Substitutions in a minibinder against a phage head closure protein

The target, a phage head closure protein from Intestinibacter bartlettii, presents a surface where aromatic rings lie beside acidic side chains. A binder must cover the rings while accommodating the neighboring charges.

Target sequence: MRIDEIELVKKAYKSDKIGNQIEVLEKTTVFCEVKSISRTEFYQAAQSGMKPGAAFIIYLFEYDNQDTVIYNDVEYKVIKTYKINENDIELTCERVIG

Starting binder sequence: SRRKKIKIIVESLMRLLKKGGKMSLEDMKRFLERLIRRYGDEEMRKLYEKFLEEIKKIENKKDLFEKVKKFAQELIKILEKQQ

Predicted structure:
Amino acid sequence: MRIDEIELVKKAYKSDKIGNQIEVLEKTTVFCEVKSISRTEFYQAAQSGMKPGAAFIIYLFEYDNQDTVIYNDVEYKVIKTYKINENDIELTCERVIG
Amino acid sequence: SRRKKIKIIVESLMRLLKKGGKMSLEDMKRFLERLIRRYGDEEMRKLYEKFLEEIKKIENKKDLFEKVKKFAQELIKILEKQQ
């Protein structure tokens, strides 16, 4: 059941008045189901050398190959996607440290 | 903000119109109800309630897409008049 929300973030580039490229972040709020988030990820992940992870299920039509997710003000990098069916896609993510 | 919520609704409707064609009719209706319930502001409650009542009666995807398109256009006009 999709009762949570995430922001999908995509980098876009625009030119300023003198031709320099400026990076702009395009954020899209979508419904999600949170499949997993490591509860002990900061402490135990640091000890094991593993990055903290999360998995989200969203509607397939909402996904446009974004590589970044923001959930509860925490930034994640999308490392794998899996199309579950014609309605659903799972995003497997790792937390971005610093 | 009320304007931010309306923009979220409009942008979600546009994505559904562009890329949602493989969803079942009932899944589309469920998404639309959830979207309006989550982001529908009280000031426009009658407008949103009318939309939700109208889509309940729709029996095929083509008619639903036409209704969604008209509703999105109506919301865009409201955004333009407020600014």

The starting design, an 83-residue helical minibinder, uses its first two helices and the loop between them to meet target F31, Y59 and F61 and the acidic E5 and E62. Both chains have an F31. All structures and outcomes here are computed by structure prediction, not measured in an assay. Each mutant is compared with the parent, the best design up to that point, and substitutions always refer to the binder.

1. F31D replaces a helix 2 phenylalanine that rests against target F31, Y59 and F61. It is predicted to weaken binding greatly. The mutant has no reliable placement on the target, probably because a small, charged carboxylate cannot cover an aromatic cluster and is costly to bury there.

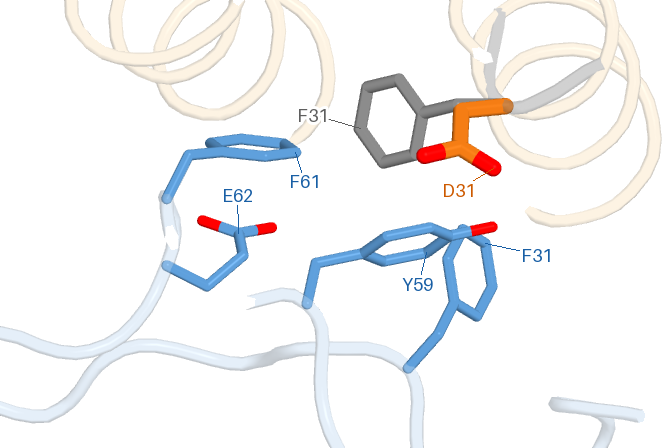
F31D overlaid on the parent's pose near target F31, Y59, F61 and E62, with the old side chain gray, the new one orange and target residues blue. The close-ups each come from a single predicted structure, whose polar contacts are dashed; the discussion ignores those that don't recur across predictions.

2. L35H alters a leucine one turn further along, which touches target F31. The modelled interface deteriorates severely, and no dependable binding arrangement emerges. Histidine's polar, rigid ring is likely a poor match for the nonpolar space that leucine fills.

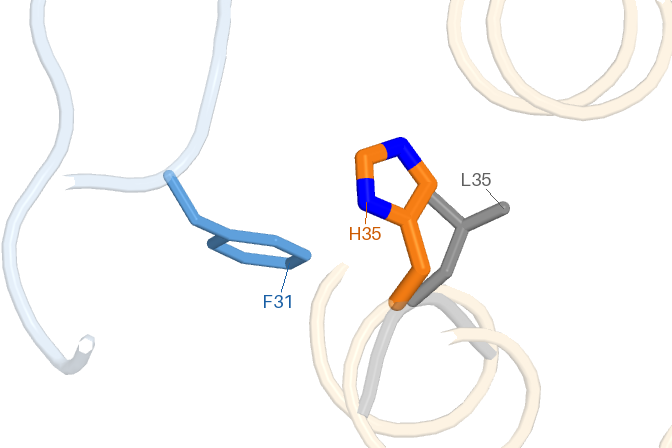
L35H overlaid on the parent's pose beside target F31.

3. R38I exchanges a helix 2 arginine that pairs with target E5 and lies against target F31. The mutant is predicted to bind more tightly and becomes the parent. I38 gives up the salt bridge but keeps the ring contact. Binder I8 now meets target T29, while binder S12 and K19 gain hydrogen bonds to target E62 and the F61 backbone, respectively. A compact hydrophobic side chain may let both helices seat better, outweighing the lost ion pair.

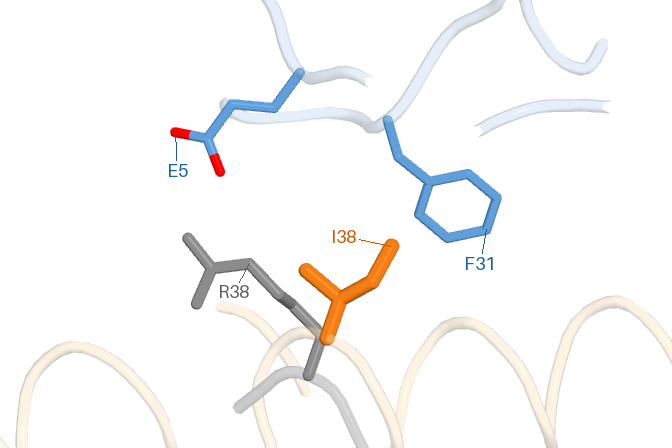
R38I with target E5 and F31.

4. R34N changes a helix 2 arginine that contacts target F31 and sits near the like-charged target R2. A large loss of binding is predicted. N34 still touches the ring, and binder R15 gains a hydrogen bond to the target T29 backbone, but the bonds from binder S12 to target E62 and from binder K19 to the target Y63 backbone disappear. Any relief of charge repulsion appears to be outweighed by changes along helix 1.

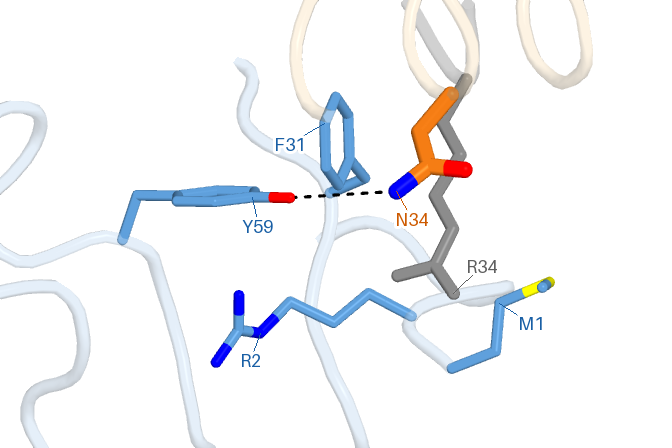
R34N with target M1, R2, F31 and Y59.

5. R34M puts methionine in place of the same arginine, between target F31 and R2. It is predicted to diminish binding sharply. M34 reaches target M1, I3 and F31, yet binder S12 loses its bond to target E62 and binder K19 loses its backbone bonds. Since neither a short polar nor a long nonpolar replacement serves, arginine's combination of reach and charge may help hold the helices in position.

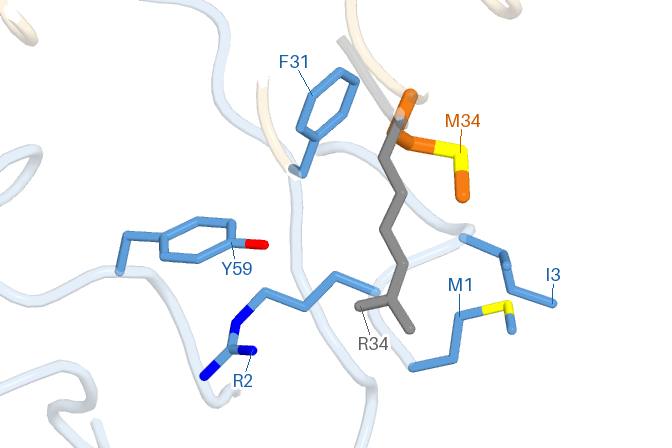
R34M with target M1, R2, I3, F31 and Y59.

6. M23F replaces the loop methionine that lies across target Y59, F61 and N87. The substitution is predicted to be deleterious. F23 touches only target F61, and the binder shifts. Binder K4 and K5 form salt bridges with target E5, but binder R15 leaves target F61, and hydrogen bonds to target N87 and the Y63 backbone are lost. A rigid ring probably cannot follow this surface as flexible methionine does.

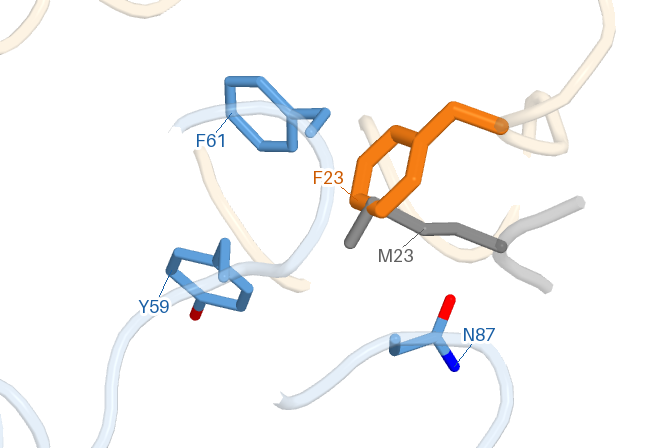
M23F with target Y59, F61 and N87.

7. R15L changes a helix 1 arginine that rests on target T28 and F61 and forms a salt bridge with E62. The mutant is predicted to bind far more weakly, with no trustworthy position on the target. Leucine offers nonpolar surface but nothing to pair with the glutamate, which may explain the loss.

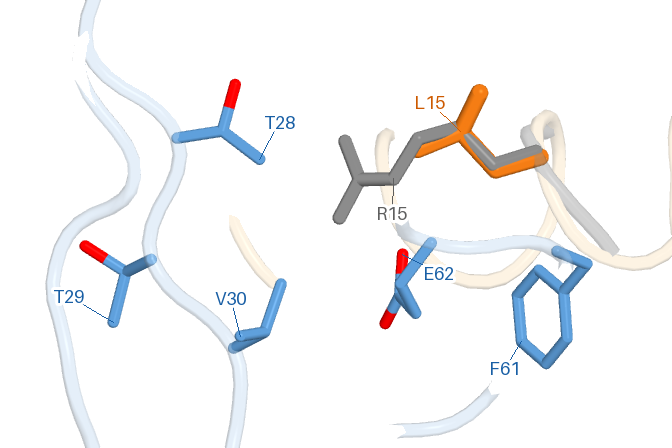
R15L overlaid on the parent's pose near target T28, T29, V30, F61 and E62.

8. R15K keeps the positive charge at this position beside target T28, F61 and E62. The modelled interface deteriorates drastically, and the binder's placement is again uncertain. Charge alone thus seems insufficient: arginine's longer reach and flat guanidinium group may be needed to engage the glutamate and the ring together.

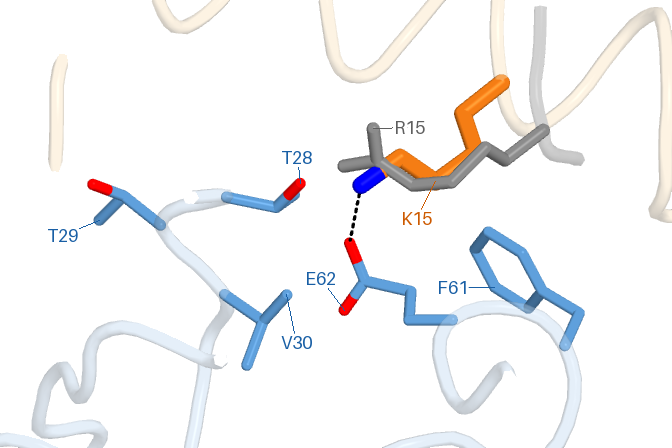
R15K with target T28, T29, V30, F61 and E62.

9. L16F enlarges a helix 1 leucine that touches target F61. It is predicted to strengthen binding and is carried forward with R38I in the new parent. F16 keeps the contact with target F61, binder I38 now also reaches target I3, and binder R34 no longer sits close to target R2. The broader aromatic face plausibly covers the target ring better and subtly adjusts the fit of helix 2.

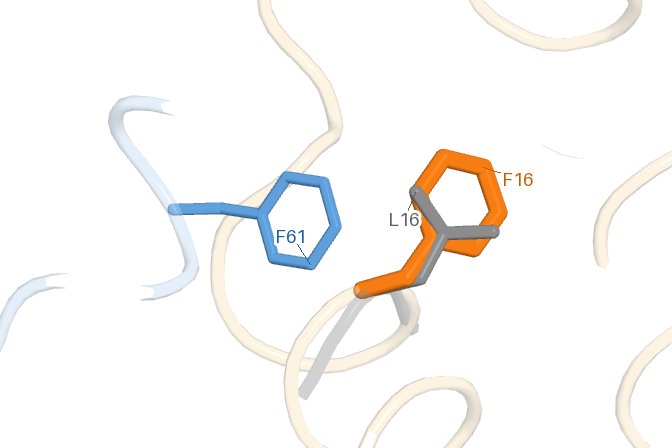
L16F with target F61.

10. F31V shrinks the binder phenylalanine that spans target F31, Y59 and F61. Binding is predicted to weaken substantially. V31 touches target Y59, F61 and N87 but misses target F31. Despite new contacts elsewhere, binder M23 parts from target Y59 and F61, and binder R34 from target F31. Hydrophobicity without a ring's breadth seems inadequate to hold this cluster together.

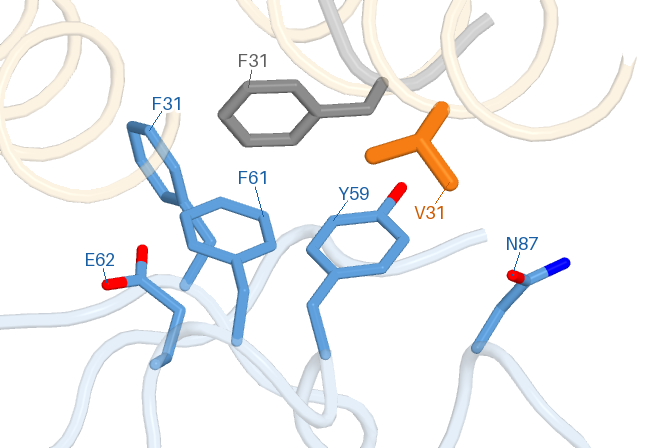
F31V with target F31, Y59, F61, E62 and N87.

11. R15G removes the side chain that, in this parent, contacts target F61 and pairs with E62. It is predicted to be strongly deleterious, and no credible bound arrangement is found. Glycine can supply neither interaction and may also loosen helix 1.

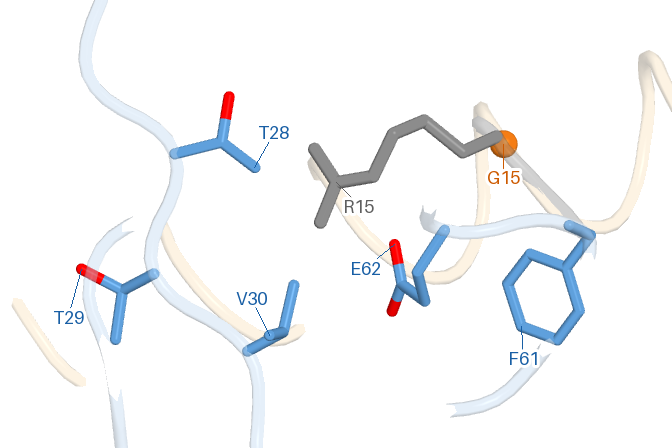
R15G overlaid on the parent's pose near target T28, T29, V30, F61 and E62.

12. K81A trims a helix 4 lysine that makes no consistent contact with the target. The change is predicted to be neutral and is not retained. A81 also stays off the interface, so it presumably has little to gain or lose there.

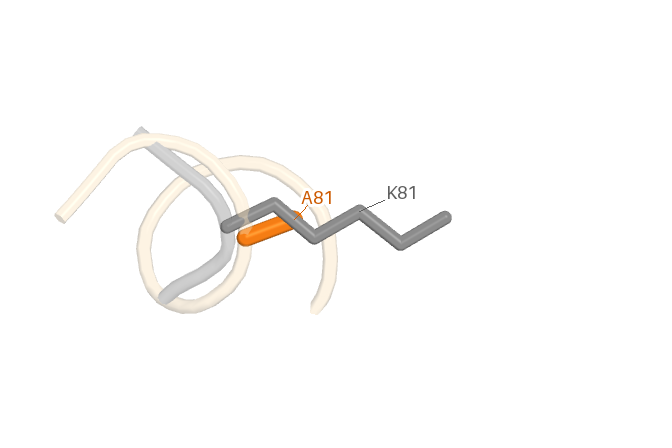
K81A, with no target residue close enough to be drawn.

13. F31Y adds a hydroxyl to the binder ring that meets target F31, Y59 and F61. Predicted binding is essentially unchanged, and the parent stands. Y31 keeps the same aromatic partners. Binder R15 trades its contact with target F61 for a hydrogen bond to the T29 backbone, while binder S12 and K19 lose their bonds to target E62 and the Y63 backbone. Taken with aspartate and valine, this suggests that the ring is what matters here.

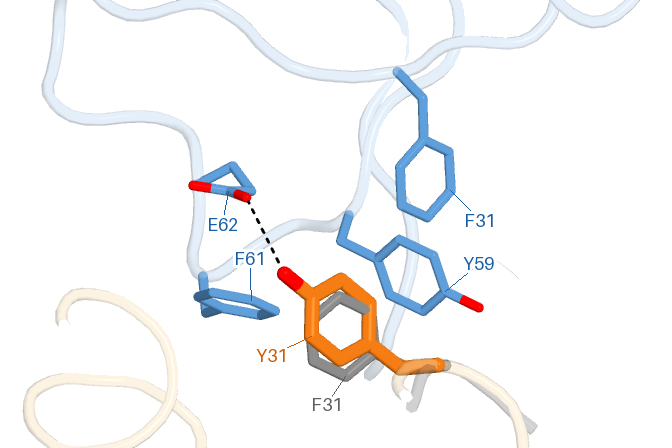
F31Y with target F31, Y59, F61 and E62.

14. I8Y replaces a helix 1 isoleucine lying against target T29. The mutant is predicted to bind much more weakly and cannot be placed with confidence. Tyrosine may be too bulky for the gap between the helix and this target strand.

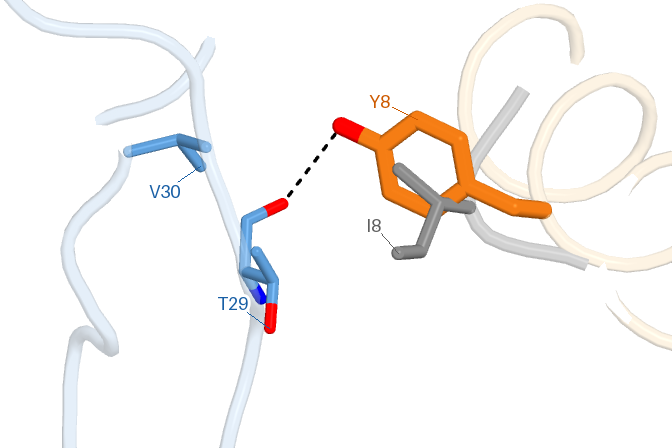
I8Y with target T29 and V30.

15. R15T introduces threonine where arginine engages target F61 and E62. A steep fall in binding is predicted, with no well-defined complex. Short, uncharged threonine probably cannot bridge these partners, consistent with leucine, lysine and glycine each lacking some of arginine's properties.

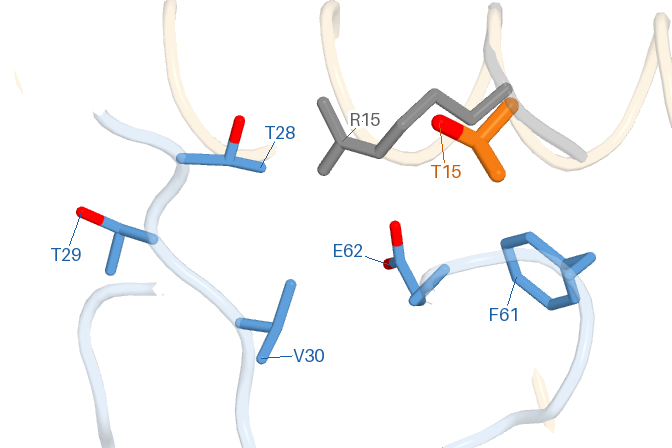
R15T overlaid on the parent's pose near target T28, T29, V30, F61 and E62.

16. Y39A truncates a helix 2 tyrosine that hydrogen-bonds to target E5 and leans on target F31. The modelled interface deteriorates markedly. A39 makes no lasting contact, and binder F31 and R34 also lose touch with target F31, although binder I8 now reaches it. Tyrosine likely anchors this end of the helix, but the roles of its ring and hydroxyl are not separated here.

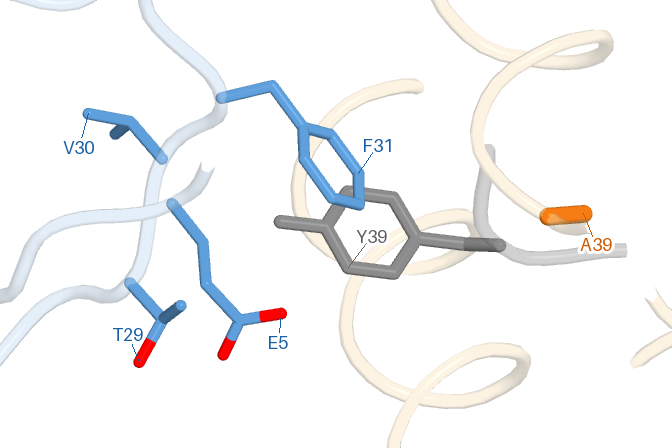
Y39A with target E5, T29, V30 and F31.

17. I38V shortens by one carbon the isoleucine that contacts target I3 and F31. It is predicted to diminish binding. V38 loses these partners and only grazes target R2, and a new contact between binder R34 and target M1 does not compensate. Isoleucine appears to supply nonpolar bulk of a suitable size, between the shorter valine and the long, charged arginine.

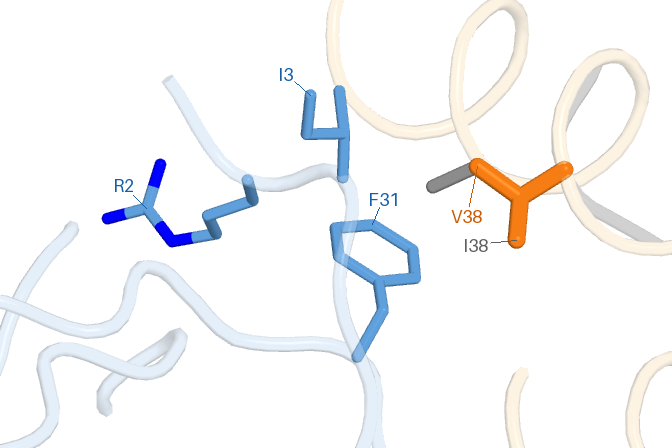
I38V with target R2, I3 and F31.

The best design overall carries R38I and L16F. It is predicted to bind far more tightly than the starting design, and its interface is modelled with confidence.

Final binder sequence: SRRKKIKIIVESLMRFLKKGGKMSLEDMKRFLERLIRIYGDEEMRKLYEKFLEEIKKIENKKDLFEKVKKFAQELIKILEKQQ

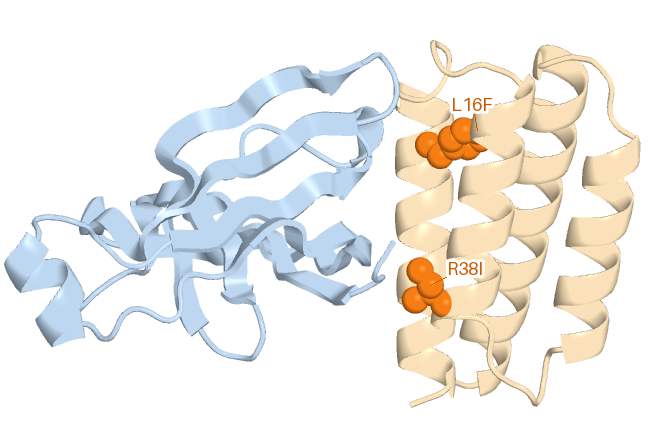
The final complex, with the target pale blue, the binder pale orange and the substituted side chains F16 and I38 as orange spheres.

For this target, the predictions favor close coverage of its F31, Y59 and F61 rings. On the binder, that means phenylalanine or tyrosine at 31, phenylalanine at 16, flexible methionine at 23, and aliphatic leucine and isoleucine at 35 and 38. Isoleucine at 8 suits the approach to target T29.

The predictions also favor side chains that combine packing with a polar partner: binder R15 with target E62, binder Y39 with target E5, and binder R34, which hydrogen-bonds to target Y59 in the final model. Binder S12, K19 and D27 add hydrogen bonds around the edge, though none is tested directly. The changes to avoid are replacing R15 (even with lysine) or R34, putting aspartate at 31 or histidine at 35, introducing rings at 8 or 23, and shrinking the side chains at 31, 38 or 39 of the final design.